# Editing a nanobody against a peptidoglycan binding-like domain

The target, from a Verrucomicrobiota bacterium's peptidoglycan binding-like domain-containing protein: MYGYDGLPPDQIIANVQYALQQLGYFSEAVDGVLGGVTRSAIEDYQVENNLPVTGAIDRPLLISLGFIR

The starting nanobody: QVQLVESGGGLVQAGGSLRLSCAASGRTDDLLAMGWFRQAQGKEREFVATILLRNGLTYYTNSVKGRFTISRDDATNTVYLQMNSLKPEDTAIYYCAARSEYGLLVPDSESSYAYWGQGTQVTVSS

Predicted structure:
Amino acid sequence: MYGYDGLPPDQIIANVQYALQQLGYFSEAVDGVLGGVTRSAIEDYQVENNLPVTGAIDRPLLISLGFIR
Amino acid sequence: QVQLVESGGGLVQAGGSLRLSCAASGRTDDLLAMGWFRQAQGKEREFVATILLRNGLTYYTNSVKGRFTISRDDATNTVYLQMNSLKPEDTAIYYCAARSEYGLLVPDSESSYAYWGQGTQVTVSS
């Protein structure tokens, strides 16, 4: 878990999963677990939005999803 | 500085509906999110719903999913909470909250929101 020290990682993962689900990239249950399906959904979003394809919850992803200004 | 004014609260029977409104004024250009929290008597304030203003994504606490809908009117800087199928446990003071601060927004965390309204009472009778 990189990019947000001191925050509950499961809560942040769940919020990202829910965002990706609303956008059509993630169809599994929102469980707050950064597993393979979640990482693949992140990669798919990153590719389509011209972001670094890291499969990780990183700053460019969070800006793109609207969680950071 | 952002000011938030809630309206639309009141008394309603179980199964009924209410729509809350929150009008934002002041320096609203930079708002990242607006949402609703509620506080029942004797309980801690809890997350209800939020909408991300850049992209329209929405977040709900589980107990209101399918019954409450958060929405916004871009032209008037107003956010609405449509509350359907109301239950007595929905009785609370409902607070509008807004975020424009730097750092990570956690939509369902009270600490992510810097601006708060005075609250509007919603009472659901059986």

The site combines a target helix running from Gln11 to Leu23, a helical patch around Leu65, and loops carrying Tyr4, Leu7, Phe67, Ile68 and Arg69. All three of the nanobody's binding loops, CDR1 to CDR3, reach it. Numbering is sequential along each chain, with no antibody scheme.

Every structure and binding effect here is a computational prediction, with nothing measured. Each round edits the best design so far, the parent, and only improvements carry forward.

## Round 1

Is the p.Leu104Trp variant a stronger or weaker binder than the parent? Weaker, by prediction. Leu104 in CDR3 nestles among target Tyr4, Leu7, Ile12, Leu62, Phe67 and Ile68. With tryptophan, no reliable binding pose emerges. This hydrophobic patch may accommodate leucine more readily than a rigid ring, though that doesn't establish a clash.

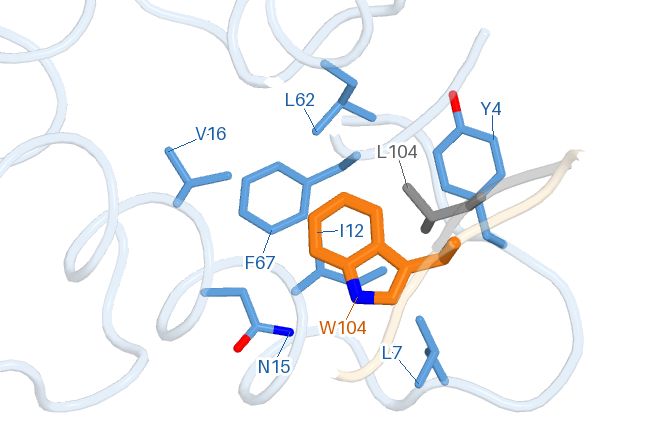
The p.Leu104Trp edit near target Tyr4, Ile12 and Phe67, with the old side chain gray, the new one orange and target residues blue. Each close-up shows one of several predicted models, with close polar atoms joined by dashes; the text goes by what most predictions agree on, which may be fewer bonds.

## Round 2

How does p.Asp29Ser with p.Val106Phe stack up against the parent? Behind it in predicted binding. Asp29 in CDR1 has no lasting target contact, while Val106 in CDR3 rests against target Gln11. The variant's placement is uncertain, and either the lost charge or the added bulk could be responsible.

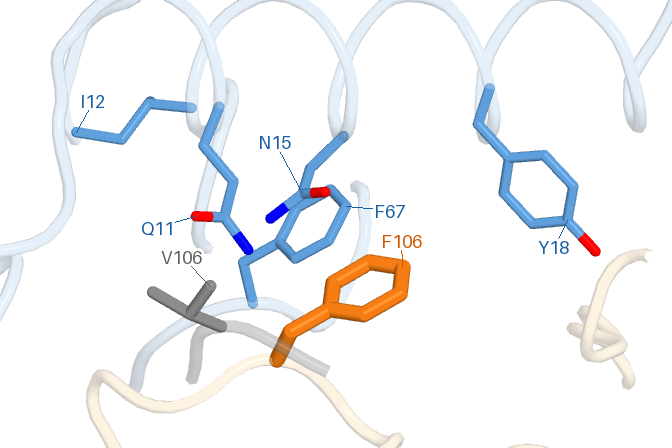
The p.Val106Phe edit near target Gln11, Asn15 and Tyr18.

## Round 3

If we introduce p.Leu104Pro, does binding go down? Yes, it is predicted to drop, with no convincing pose. Proline reaches less far than leucine and constrains the backbone, so it may both underfill the hydrophobic patch and bend CDR3.

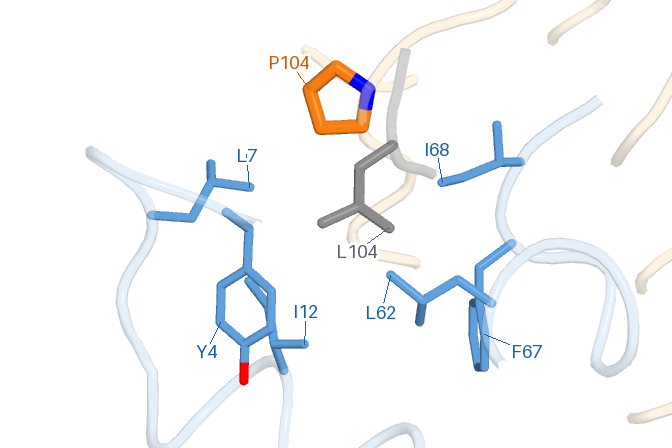
The p.Leu104Pro edit, overlaid on the parent's pose, near target Leu7, Ile12 and Phe67.

## Round 4

Do p.Leu52Gly, p.Leu104Trp and p.Val106Phe make the nanobody stick better? No, predicted binding worsens. Leu52 in CDR2 only grazes target Leu65, Gly66 and Phe67. Glycine removes that side chain while two CDR3 contact residues grow, and the pose becomes uncertain. Tryptophan already does poorly alone, so the other edits' effects are unclear.

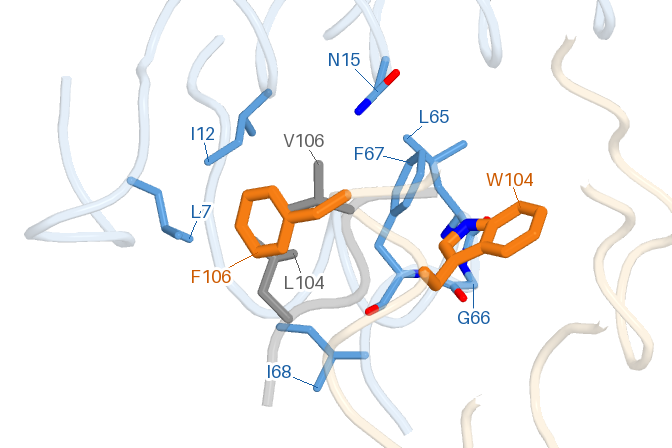
The p.Leu104Trp and p.Val106Phe edits, overlaid on the parent's pose, near target Ile12, Asn15 and Phe67.

## Round 5

Does p.Asp108Trp give a stronger or weaker binder? Neither: it is predicted to be about on par. Asp108 in CDR3 hydrogen-bonds to target Gln11 and Asn15, whereas tryptophan lies against Asn15, Tyr18 and Phe67. Binder Tyr59 gains target Ala19, but Leu57 loses target Gln22 and Val106 loses target Gln11. New packing seems to offset the losses, and the parent stays.

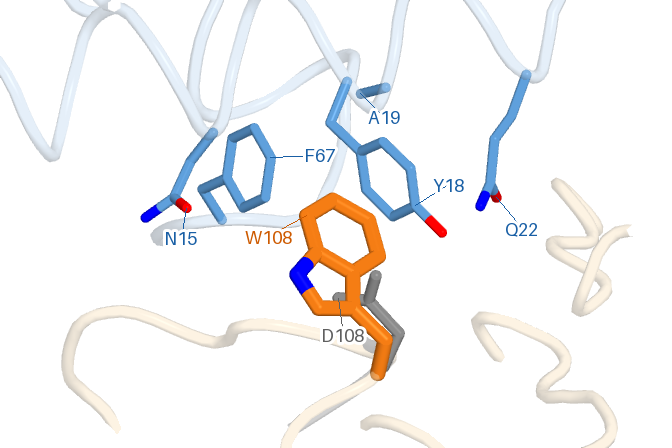
The p.Asp108Trp edit near target Asn15, Tyr18 and Phe67, with the parent overlaid on the new pose.

## Round 6

How does p.Arg54Phe with p.Leu104Phe compare with the parent? It falls behind in predicted binding. Arg54 in CDR2 only brushes target Ile63, Ile68 and Arg69, while Leu104 fills the hydrophobic patch. With rings at both positions there is no dependable pose, and neither edit can be singled out.

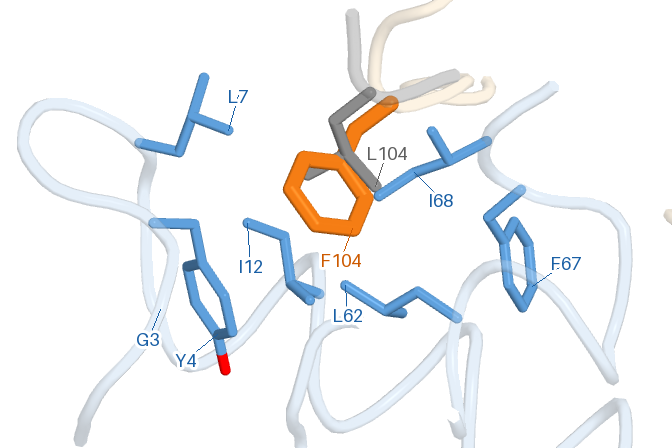
The p.Leu104Phe edit, overlaid on the parent's pose, near target Tyr4, Leu7 and Phe67.

## Round 7

With p.Leu57Ile and p.Leu104Trp, does binding go down? No, it is predicted to hold steady, so the parent stays. Leu57 in CDR2 touches target Ala19, Gln22 and Leu23; isoleucine keeps only Leu23. Trp104 retains target Tyr4, Leu7, Ile12 and Leu62 but loses Phe67 and Ile68. Binder Tyr59 and Leu105 also lose contacts with target Phe67, and Val106 with target Gln11.

So tryptophan can fit here, although these contacts don't explain why the pair fares better than tryptophan alone.

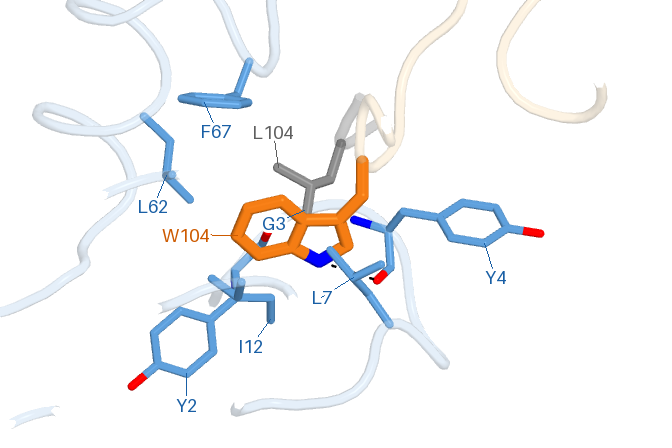
The p.Leu104Trp edit near target Tyr4, Leu7, Ile12 and Leu62.

## Round 8

Does p.Gly103Leu improve the nanobody's grip? No, predicted binding gets worse, and the pose is unsettled. Gly103 in CDR3 skims target Phe67 and Ile68. Hydrophobic neighbors might seem to invite leucine, but the loop may need glycine's small size or backbone freedom.

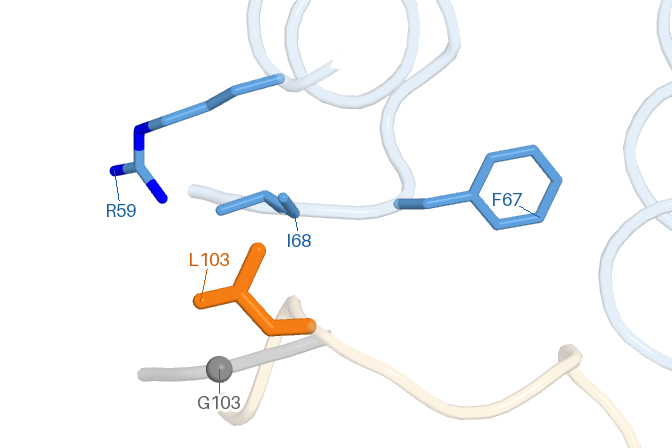
The p.Gly103Leu edit, overlaid on the parent's pose, near target Phe67 and Ile68.

## Round 9

Is the p.Ser100Thr variant stronger or weaker than the parent? Its predicted binding is weaker, without a trustworthy pose. Ser100 in CDR3 makes a backbone hydrogen bond with target Arg69. Threonine could in principle keep that bond, so its extra methyl may instead crowd the loop.

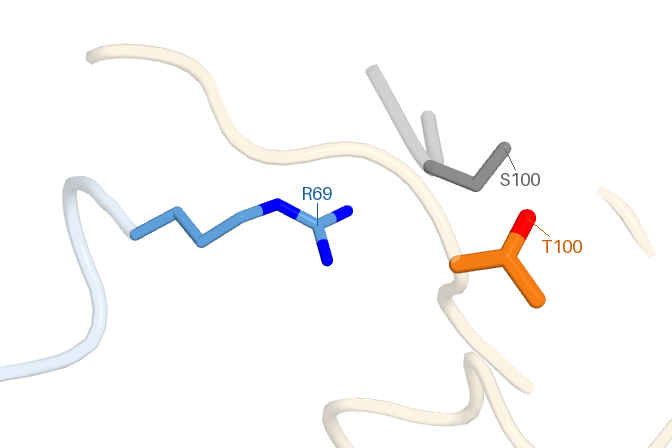
The p.Ser100Thr edit beside target Arg69.

## Round 10

Where does p.Ser100Arg stand against the parent? Behind it in predicted binding, again with no clear placement to replace the bond with target Arg69. Like charges could repel, but neutral threonine also loses ground, so limited room is the simpler shared inference.

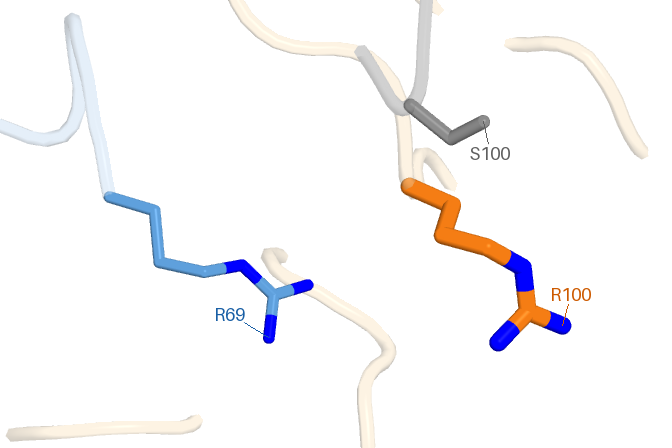
The p.Ser100Arg edit beside target Arg69.

## Round 11

If we make p.Thr58Tyr, does binding drop? No, the prediction holds steady. Position 58 in CDR2 keeps its backbone hydrogen bond with target Gln22, and the ring adds packing against that residue. The backbone link seems to matter more than the side chain, and the edit is left behind.

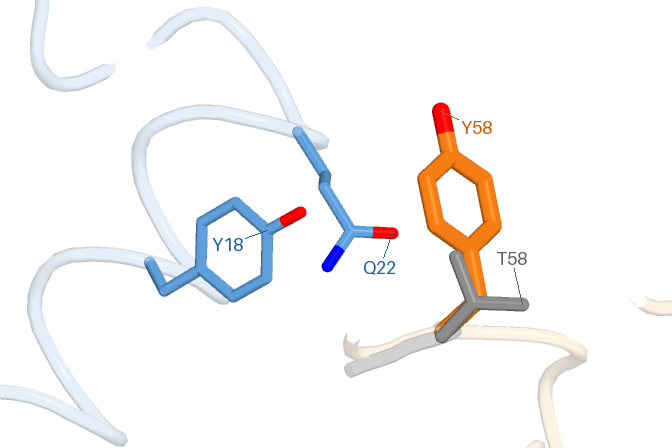
The p.Thr58Tyr edit near target Tyr18 and Gln22.

## Round 12

Do p.Leu105Met and p.Asp108Asn help the nanobody stick? No, they worsen predicted binding and leave the pose in doubt. Leu105 in CDR3 meets target Phe67 through packing and a backbone-to-backbone hydrogen bond, while Asp108 bonds to target Gln11 and Asn15. Round 5 suggests that Asp108's charge is dispensable, but neither edit here is tested alone.

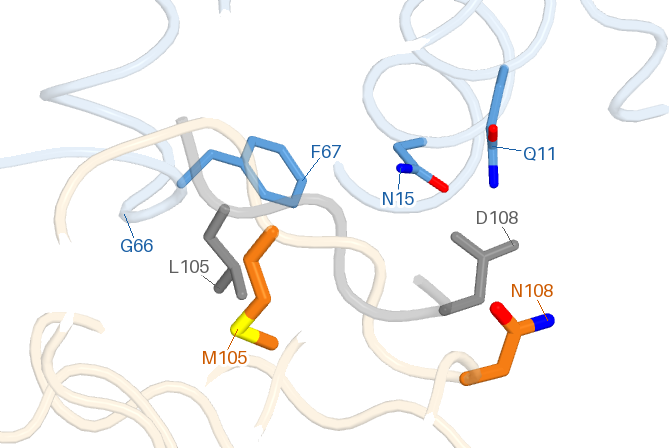
The p.Leu105Met and p.Asp108Asn edits near target Gln11, Asn15 and Phe67.

## Round 13

Do p.Arg54Lys and p.Leu57Ile make a stronger or weaker binder? Stronger, by prediction, and this becomes the parent. Where arginine makes only glancing contact, Lys54 hydrogen-bonds to the backbone of target Ile63 and lies against Gly66. Ile57 keeps leucine's contacts with target Ala19, Gln22 and Leu23. Lysine's amine plausibly suits a free carbonyl at the helix end, but the gain belongs to the pair.

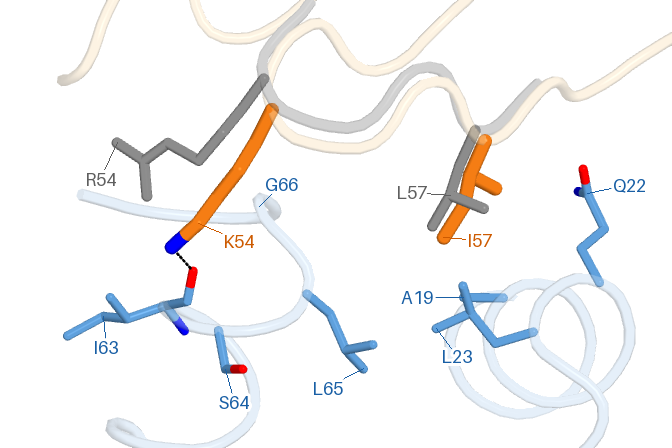
The p.Arg54Lys and p.Leu57Ile edits near target Ala19, Leu23, Ile63 and Gly66.

## Round 14

How does p.Ile57Thr stack up against the parent? Far behind in predicted binding, with no credible pose. Threonine keeps isoleucine's branching but is shorter and polar. Target Ala19, Gln22 and Leu23 appear to favor the hydrophobic cover that leucine and isoleucine both supply.

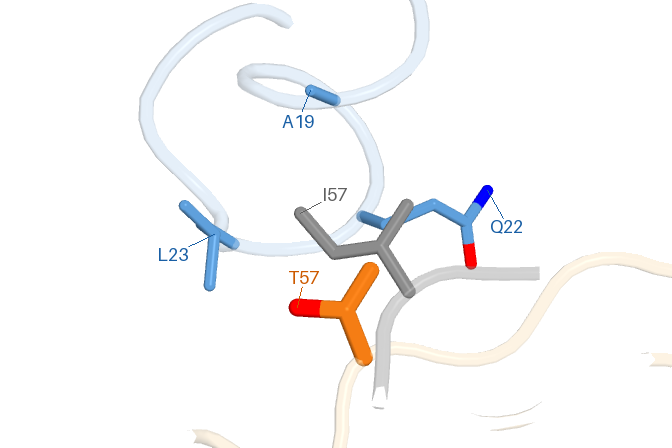
The p.Ile57Thr edit near target Ala19, Gln22 and Leu23.

## Round 15

If we introduce p.Tyr102Ala, does binding go down? No, it is predicted to rise, and the edit carries forward. Neither residue at this CDR3 position touches the target consistently, so contacts don't explain the gain. Removing the ring may let the loop settle more easily.

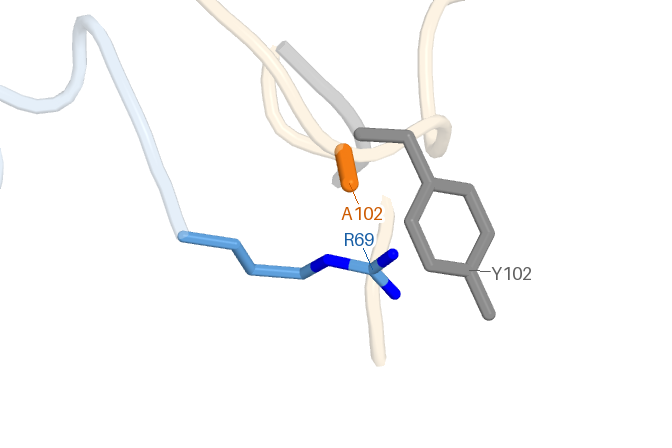
The p.Tyr102Ala edit, shown with target Arg69.

## Round 16

Do p.Leu52Phe and p.Leu104Ala make the nanobody stick better? No, predicted binding is far worse, and no reliable pose remains. In this parent, Leu52 leans on target Phe67 and Leu104 still fills the hydrophobic patch. A ring could crowd the first contact and alanine could hollow out the second, but their effects can't be separated.

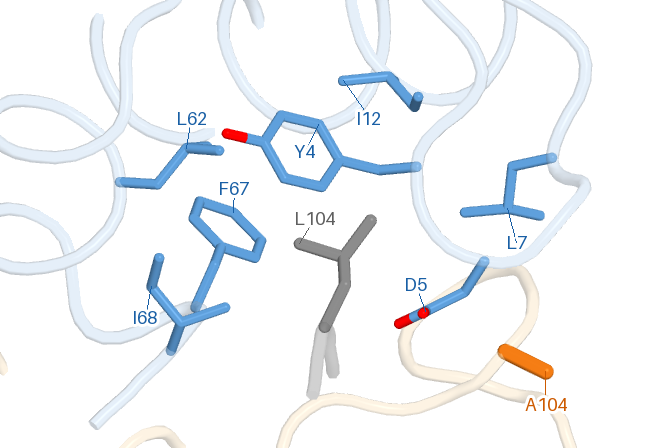
The p.Leu104Ala edit, overlaid on the parent's pose, near target Leu7, Ile12 and Phe67.

## Round 17

Do p.Asp30Met, p.Asn55Val and p.Tyr59Ala give a stronger or weaker binder? Much stronger, by prediction, and all three are kept. In CDR1, Met30 trades aspartate's salt bridge with target Arg69 for a backbone hydrogen bond, still packing there. In CDR2, Val55 presses on target Leu65, which asparagine only grazes. Ala59 keeps target Tyr18 but gives up tyrosine's packing on Asn15 and Phe67 and its bond to Asn15's backbone.

Binder Ile57 and Thr58 now reach target Tyr18, while Leu104 leaves target Ile12, Leu62 and Phe67 and picks up Gln11. Removing the tyrosine may let the loops reseat, though no edit earns individual credit.

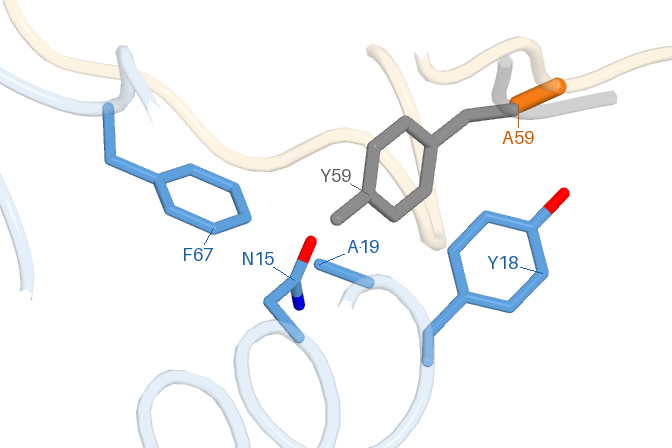
The p.Tyr59Ala edit near target Asn15, Tyr18 and Phe67.

## The best design and what this target wants

Round 17 gives the best design: QVQLVESGGGLVQAGGSLRLSCAASGRTDMLLAMGWFRQAQGKEREFVATILLKVGITAYTNSVKGRFTISRDDATNTVYLQMNSLKPEDTAIYYCAARSEAGLLVPDSESSYAYWGQGTQVTVSS

It carries p.Asp30Met, p.Arg54Lys, p.Asn55Val, p.Leu57Ile, p.Tyr59Ala and p.Tyr102Ala. Its modelled interface is confident, and its predicted binding far exceeds the starting nanobody's.

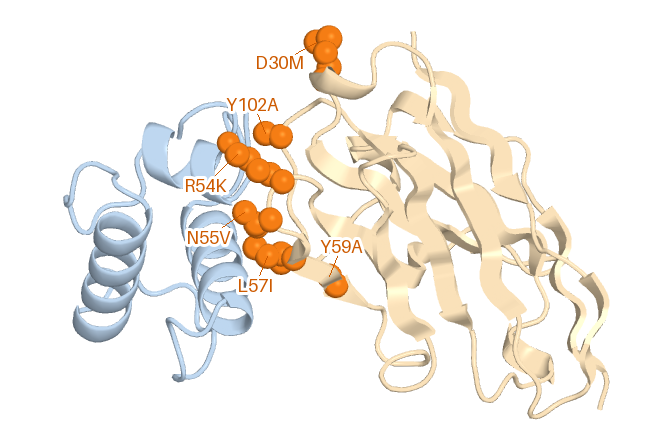
The final complex, with the target pale blue, the binder pale orange and side chains changed from the start as orange spheres.

The predictions favor aliphatic side chains at the main packing sites: binder Ile57 on target Tyr18, Ala19 and Leu23; Leu104 on target Leu7, Gln11 and Asn15; and Leu52 and Leu105 on target Phe67. Backbone hydrogen bonds tie binder Met30 and Ser100 to target Arg69, Thr58 to target Tyr18 and Gln22, Gly103 to target Tyr4, and Leu105 and Val106 to target Asn15.

They also favor small residues at binder positions 100, 102 and 103. Lys54, Met30, Val55 and Ala59 are supported only in combination, while positions 58 and 108 tolerate rings without benefit. They argue against threonine at 57, enlarging 100 or 103, and replacing Leu104, where even tryptophan at best breaks even alongside another edit.